# Side-chain substitutions in a minibinder against a Paenibacillus post-transcriptional regulator

The site on this Paenibacillus post-transcriptional regulator combines aromatic and aliphatic side chains with acidic ones, spread over helices and loops. A binder has to cover the greasy surface without leaving nearby carboxylates short of water or a polar partner. Structures and binding changes were all computed by a predictive model, and none was measured in the lab.

Target sequence: MQLNGITFSAEEIEEIELLKELCEGMTVDGIEVVCFKVLSDLLNNRVKFEDFPQEVLHITQLQVNDYVHFWSEVDWFDSRLAESVAIKFSRVLGN

Starting binder, 84 residues: SFFEGLSTEELIEFLKLLVEEFKKRSKNKKKNEEAERMVEEAEKLPNRKKIMFFIMIMLKWIAKLLGKEKAKEIIEEVIKKVEQ

Folding the sequences together gives this model.
Amino acid sequence: MQLNGITFSAEEIEEIELLKELCEGMTVDGIEVVCFKVLSDLLNNRVKFEDFPQEVLHITQLQVNDYVHFWSEVDWFDSRLAESVAIKFSRVLGN
Amino acid sequence: SFFEGLSTEELIEFLKLLVEEFKKRSKNKKKNEEAERMVEEAEKLPNRKKIMFFIMIMLKWIAKLLGKEKAKEIIEEVIKKVEQ
Repeated sequence: MQLNGITFSAEEIEEIELLKELCEGMTVDGIEVVCFKVLSDLLNNRVKFEDFPQEVLHITQLQVNDYVHFWSEVDWFDSRLAESVAIKFSRVLGN
Repeated sequence: SFFEGLSTEELIEFLKLLVEEFKKRSKNKKKNEEAERMVEEAEKLPNRKKIMFFIMIMLKWIAKLLGKEKAKEIIEEVIKKVEQ
């Protein structure tokens, strides 16, 4: 499955859909975790980038950056799938 | 949300309870060791954002092991324990 020329594997898509469901209603630093829902909606063609308020895209990018940074700090366990998702997500957002 | 009302110590307690639930059911020695290390790092250098990411990882591992519906039931049980 592709988004903005970036290919997501079946395993990566499953990871995104699981995290979306598990993070429903969850907040970090007072901000609802929306990045997995945004990515899911884009991957499933439910929305386009143009349909998002700029504030939502900005929050999504901050959450993705935090997620990437987290994996850079926890090098003691195998996280290749989650790290791949985070890097691809950052690329989809134009990073 | 529930997590916003928790102190850092309460977030660590939530993480510990998730790790206990996972270890009761998991035969994966490497993941059990990694789960224990999440708790150790959370206690040594507490950081709320890092602890929330550890919680997200544990929720994912529980859901992959037991299914989403059982994972949600475990989440609700742990929430109740922490709210006591």

The binder's helix 3 lay across the site, with further contacts from helices 2 and 4 and the N-terminal loop. Each variant was made from, and compared with, the best design so far, called the template. Substitutions were carried forward only when a variant scored above it.

## 1. K50F+M52L

K50F+M52L was predicted to weaken binding sharply. In helix 3, K50 had only grazed target F70, while M52 had rested against target M26 and V28. The variant could not be placed reliably, leaving it unclear whether the new ring, the branched leucine or both were responsible.

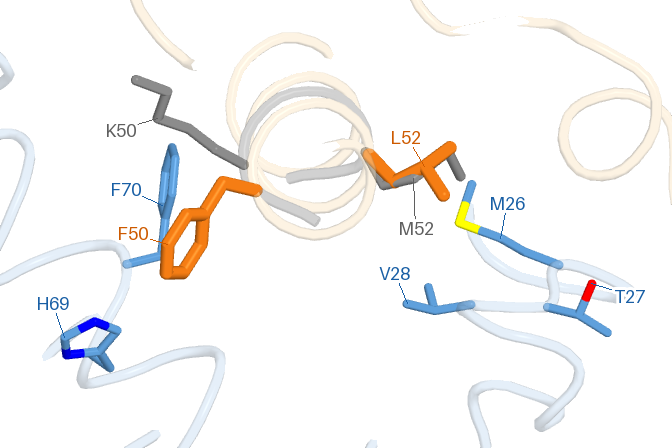
K50F+M52L near target M26, V28 and F70, with old side chains in gray, new ones in orange and target residues in blue. Here and below, any dashes link polar atoms that lie close in one sampled model; the text goes by what most predictions agree on, which may be fewer bonds.

## 2. E4A+K49I

E4A+K49I scored far below the template, and its position on the target was uncertain. Loop residue E4 had touched target T27 and hydrogen-bonded to the G30 backbone. K49, in helix 3, had lain against target V28 and formed salt bridges with D29 and D66. Neither replacement can make those polar interactions, a plausible cause of the drop.

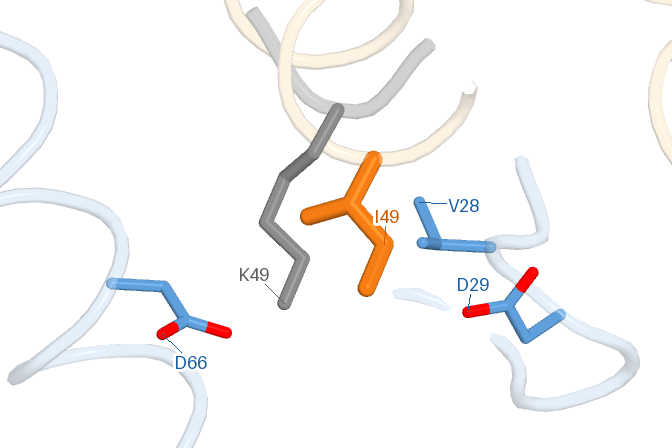
K49I beside target V28, D29 and D66.

## 3. E41M

E41M was computed to be strongly unfavorable. E41, in helix 2, had leaned on target W76. Methionine often suits an aromatic neighbor, but no dependable complex emerged, and the old contact did not explain the loss.

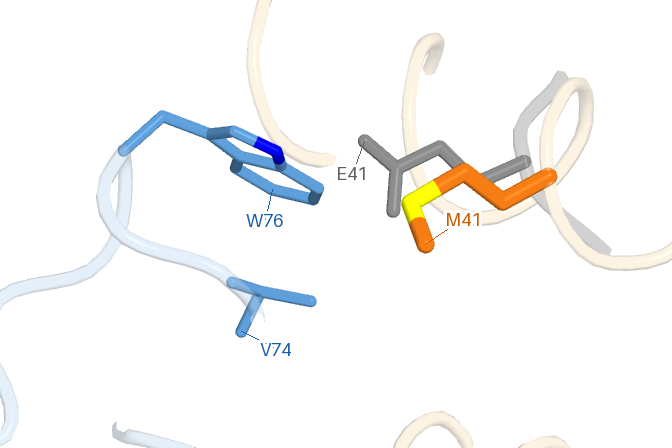
E41M near target V74 and W76.

## 4. F54V

F54V was predicted to diminish binding greatly. From helix 3, F54 had reached target F70, V74 and W76. The variant had no well-defined binding mode, perhaps because valine could not span the hydrophobic patch that the ring had covered.

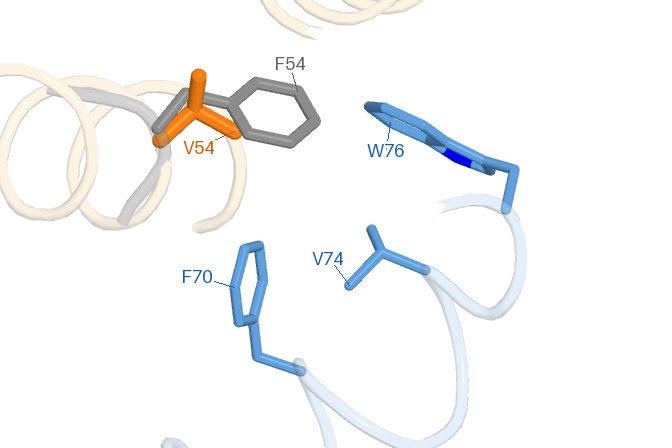
F54V, overlaid on the template's pose, with target F70, V74 and W76.

## 5. E4S+M52R

E4S+M52R was predicted to be highly deleterious, with no reliable docking. Serine shortened the side chain that had reached target T27 and G30, and arginine put a charge where M52 had met nonpolar target M26 and V28. Either could have been costly.

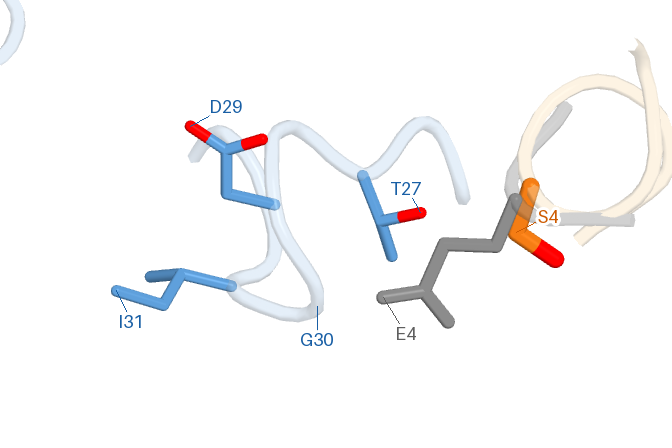
E4S beside target T27, D29, G30 and I31.

## 6. E34L

E34L scored well below the template. E34, in helix 2, had sat against target W76 and F77. Leucine might seem a natural partner for those rings, yet the model found no convincing placement, and the contacts offered no reason why.

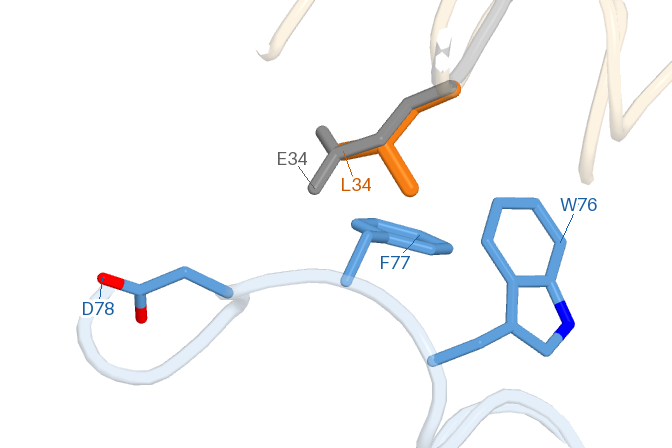
E34L, overlaid on the template's pose, with target W76 and F77.

## 7. L59A

L59A was predicted to be neutral. L59, in helix 3, had only brushed target L22 and M26, and alanine settled against L22. Elsewhere, binder E4 lost its packing with target T27, and binder K72 with target E21. The leucine seemed to contribute little, but the template stayed unchanged.

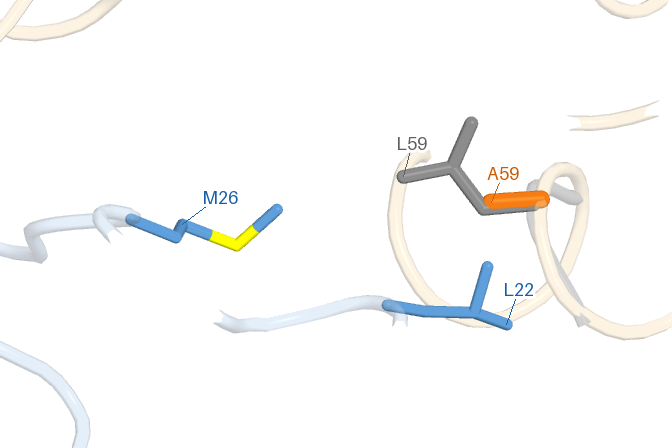
L59A next to target L22 and M26.

## 8. F53I

F53I was predicted to weaken binding. In helix 3, F53 had contacted target D66, Y67 and F70, whereas isoleucine reached only F70. Binder K49 also lost target V28 and its salt bridge to D29. A large ring probably filled this space better and helped seat its neighbors.

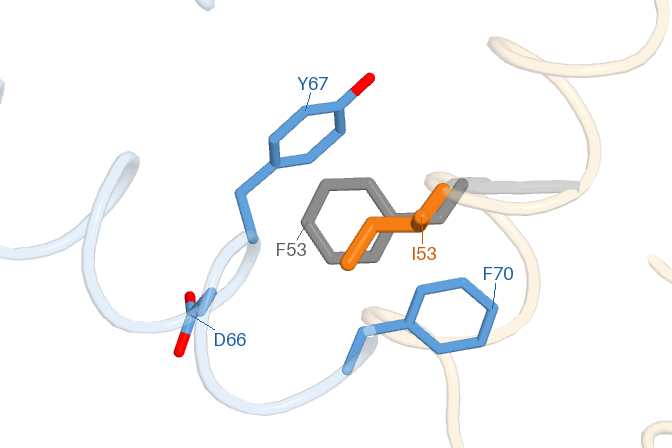
F53I facing target D66, Y67 and F70.

## 9. R37K+F53P

R37K+F53P was computed to be very unfavorable and gave no trustworthy complex. R37, in helix 2, had lain against target W76, and lysine preserved its charge. Proline was the likelier culprit, since it removed the ring facing target Y67 and F70 and could distort helix 3, but it was not tested alone.

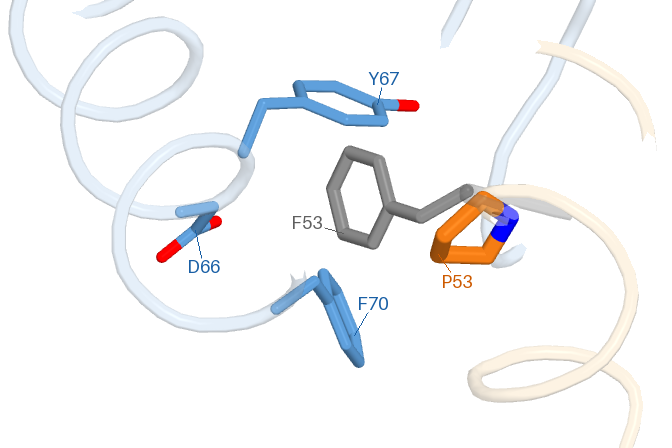
F53P facing target D66, Y67 and F70.

## 10. F53W+W61I

F53W+W61I was predicted to boost binding greatly and became the template. W53 kept target D66, Y67 and F70 and extended to F36 and Q63. Farther along helix 3, W61 had made no lasting contact, but I61 nestled against target W71, W76 and F77.

Neighbors shifted too: binder M56 traded target F36 for V33, while binder F54 lost target W76 and binder I57 lost target F77. Both substitutions plausibly improved the hydrophobic fit, and their contributions could not be separated.

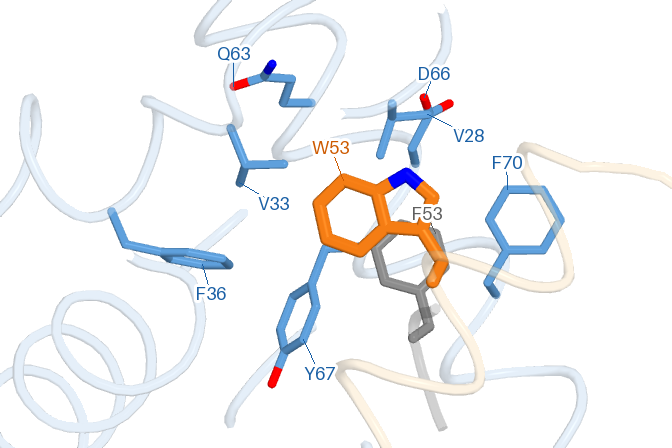
F53W among target F36, Q63, D66, Y67 and F70.

## 11. F3V+I57V

F3V+I57V scored far below the new template. Loop residue F3 had covered target M26, with which V3 made no stable contact. In helix 3, V57 still touched target F70 and W71, as I57 had, although binder W53 lost target Q63. Uncovering M26 was the more visible change, but looser packing by V57 may also have mattered.

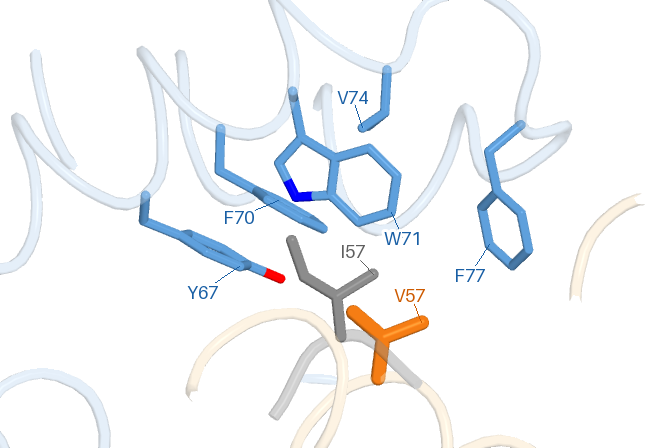
I57V near target F70 and W71.

## 12. E41P

E41P was predicted to be beneficial and was carried forward. In this template, E41 had only skimmed target E73, whereas P41 rested on target W76. Binder K64 gained a salt bridge to target E14, and binder K60 lost target W71. Methionine had also removed the charge here and fared badly on the starting design, so proline's compact shape or its effect on helix 2 may have been what counted.

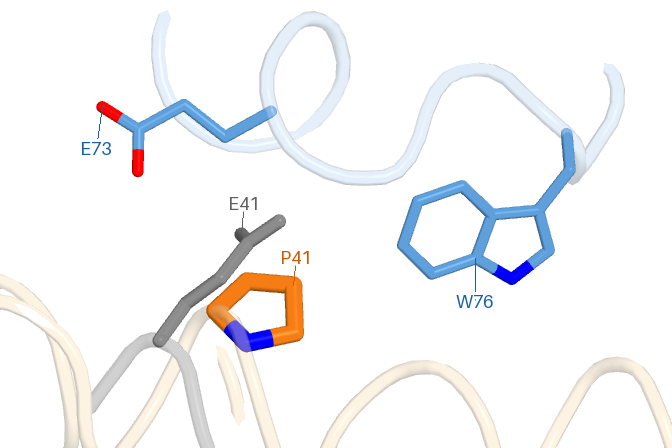
E41P near target E73 and W76.

## 13. K50N+F54L

K50N+F54L was predicted to diminish binding severely, leaving the binding mode unresolved. Binder K50 had been lying against target F70, and binder F54 against target F70, E73 and V74. Both replacements were smaller and may have uncovered F70. The result echoed F54V, although either substitution could have caused it.

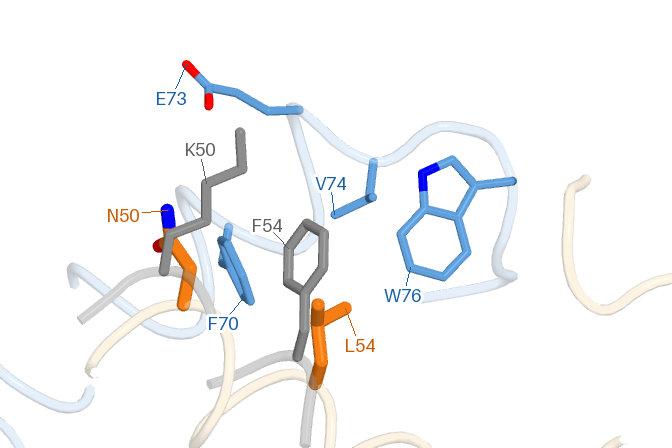
K50N+F54L near target F70, E73 and V74.

## 14. E34R+M56F

E34R+M56F scored below the template. R34 kept the contacts of E34 with target W76 and F77, including a backbone hydrogen bond to W76. In helix 3, F56 retained methionine's contacts with target C23, M26 and V33 and added V28. However, binder M38 lost target F77, and binder P41 lost target W76. One of the bulkier residues may have nudged helix 2 away.

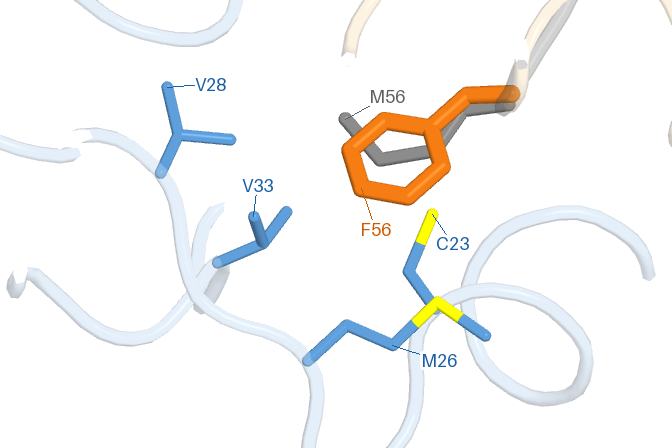
M56F among target C23, M26, V28 and V33.

## 15. E34R+R37F

E34R+R37F was predicted to be strongly deleterious. Both positions in helix 2 had faced target W76, with E34 also touching target F77. Phenylalanine could in principle stack on tryptophan, but the variant found no credible pose. Neither variant containing E34R had helped, though it was never isolated.

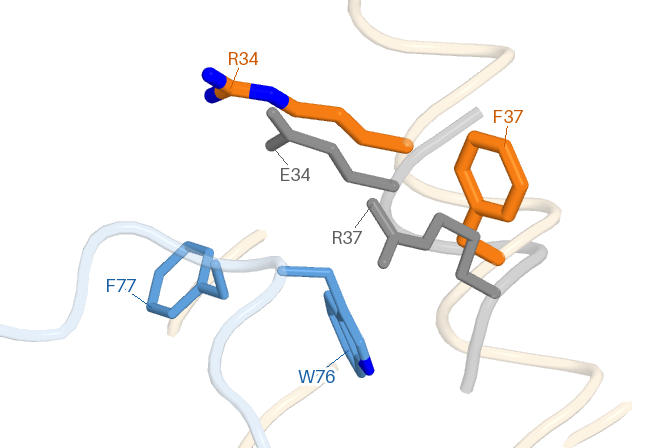
E34R+R37F beside target W76 and F77.

## 16. K50F

K50F was predicted to weaken binding markedly, and the complex was poorly defined. Binder K50 had packed against target F70, so a flexible, charged chain may suit this spot better than a rigid ring. K50F alone was enough for a large loss on this template, suggesting that it also contributed in variant 1.

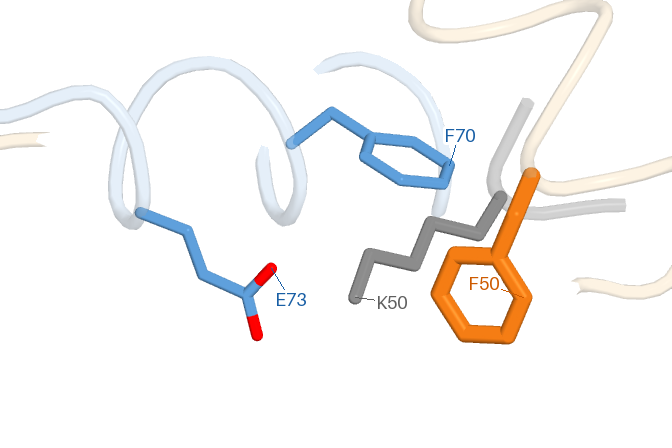
K50F near target F70 and E73.

## 17. E34A+I75K

E34A+I75K was predicted to strengthen binding and became the template. A34 still touched target W76 and F77 but lost the backbone hydrogen bond. In helix 4, I75 had made no persistent contact, whereas K75 hydrogen-bonded to the backbone of target L22 and E24 and lay against M26. Binder W53 gained target V28, while binder R37 and P41 lost target W76.

Lysine's ammonium group suits exposed backbone carbonyls, and alanine may have avoided crowding that leucine or arginine introduced. Neither substitution could be credited alone.

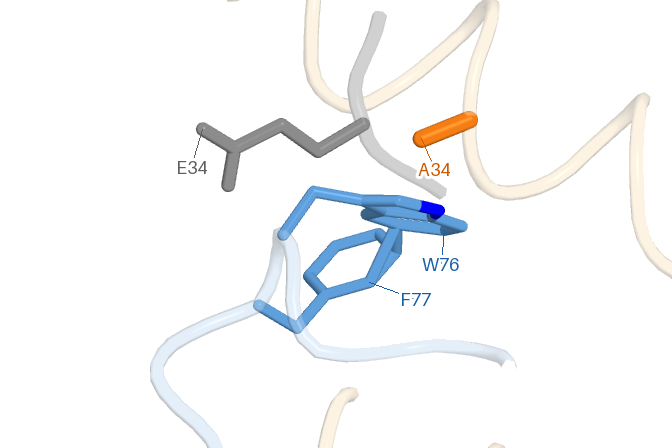
E34A beside target W76 and F77.

## The best design

Variant 17 was the best overall. It carried E34A+E41P+F53W+W61I+I75K and scored far above the starting binder, with a confidently predicted interface.

Final binder: SFFEGLSTEELIEFLKLLVEEFKKRSKNKKKNEAAERMVEPAEKLPNRKKIMWFIMIMLKIIAKLLGKEKAKEIKEEVIKKVEQ

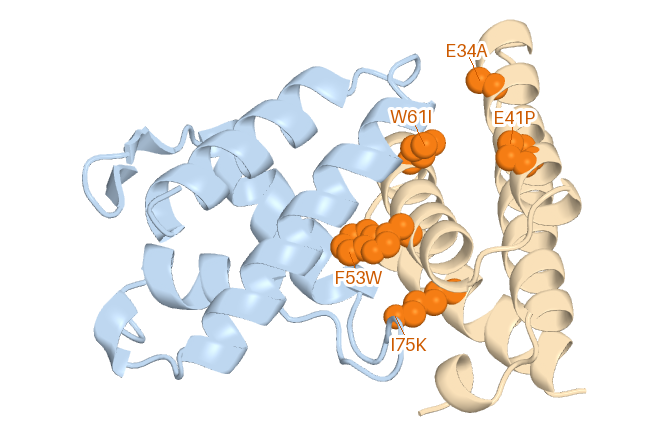
The final complex, with the target in pale blue, the binder in pale orange and side chains that differ from the start as orange spheres.

## What the predictions favor at this site

The predictions favored a hydrophobic face on helix 3, with large aromatics at binder positions 53 and 54 against the target surface around F70. Tryptophan at 53 arrived together with isoleucine at 61, which met target W71 and F77. Binder I57 filled the space by target F70 and W71, while binder F3, M52 and M56 covered target M26. Variants that changed these last four scored lower, though always with a second substitution.

Around this core, binder K49, K60, K68 and K72 paired with target D66, E15 and E21, and binder K75 and E4 reached the target's backbone. Compact residues at 34 and 41 accompanied gains near target W76, and position 59 tolerated alanine.

The predictions argued against shrinking the central aromatics or stripping out the polar anchors. They also disfavored adding hydrophobic side chains merely because a target ring was near, as with E34L, E41M and K50F.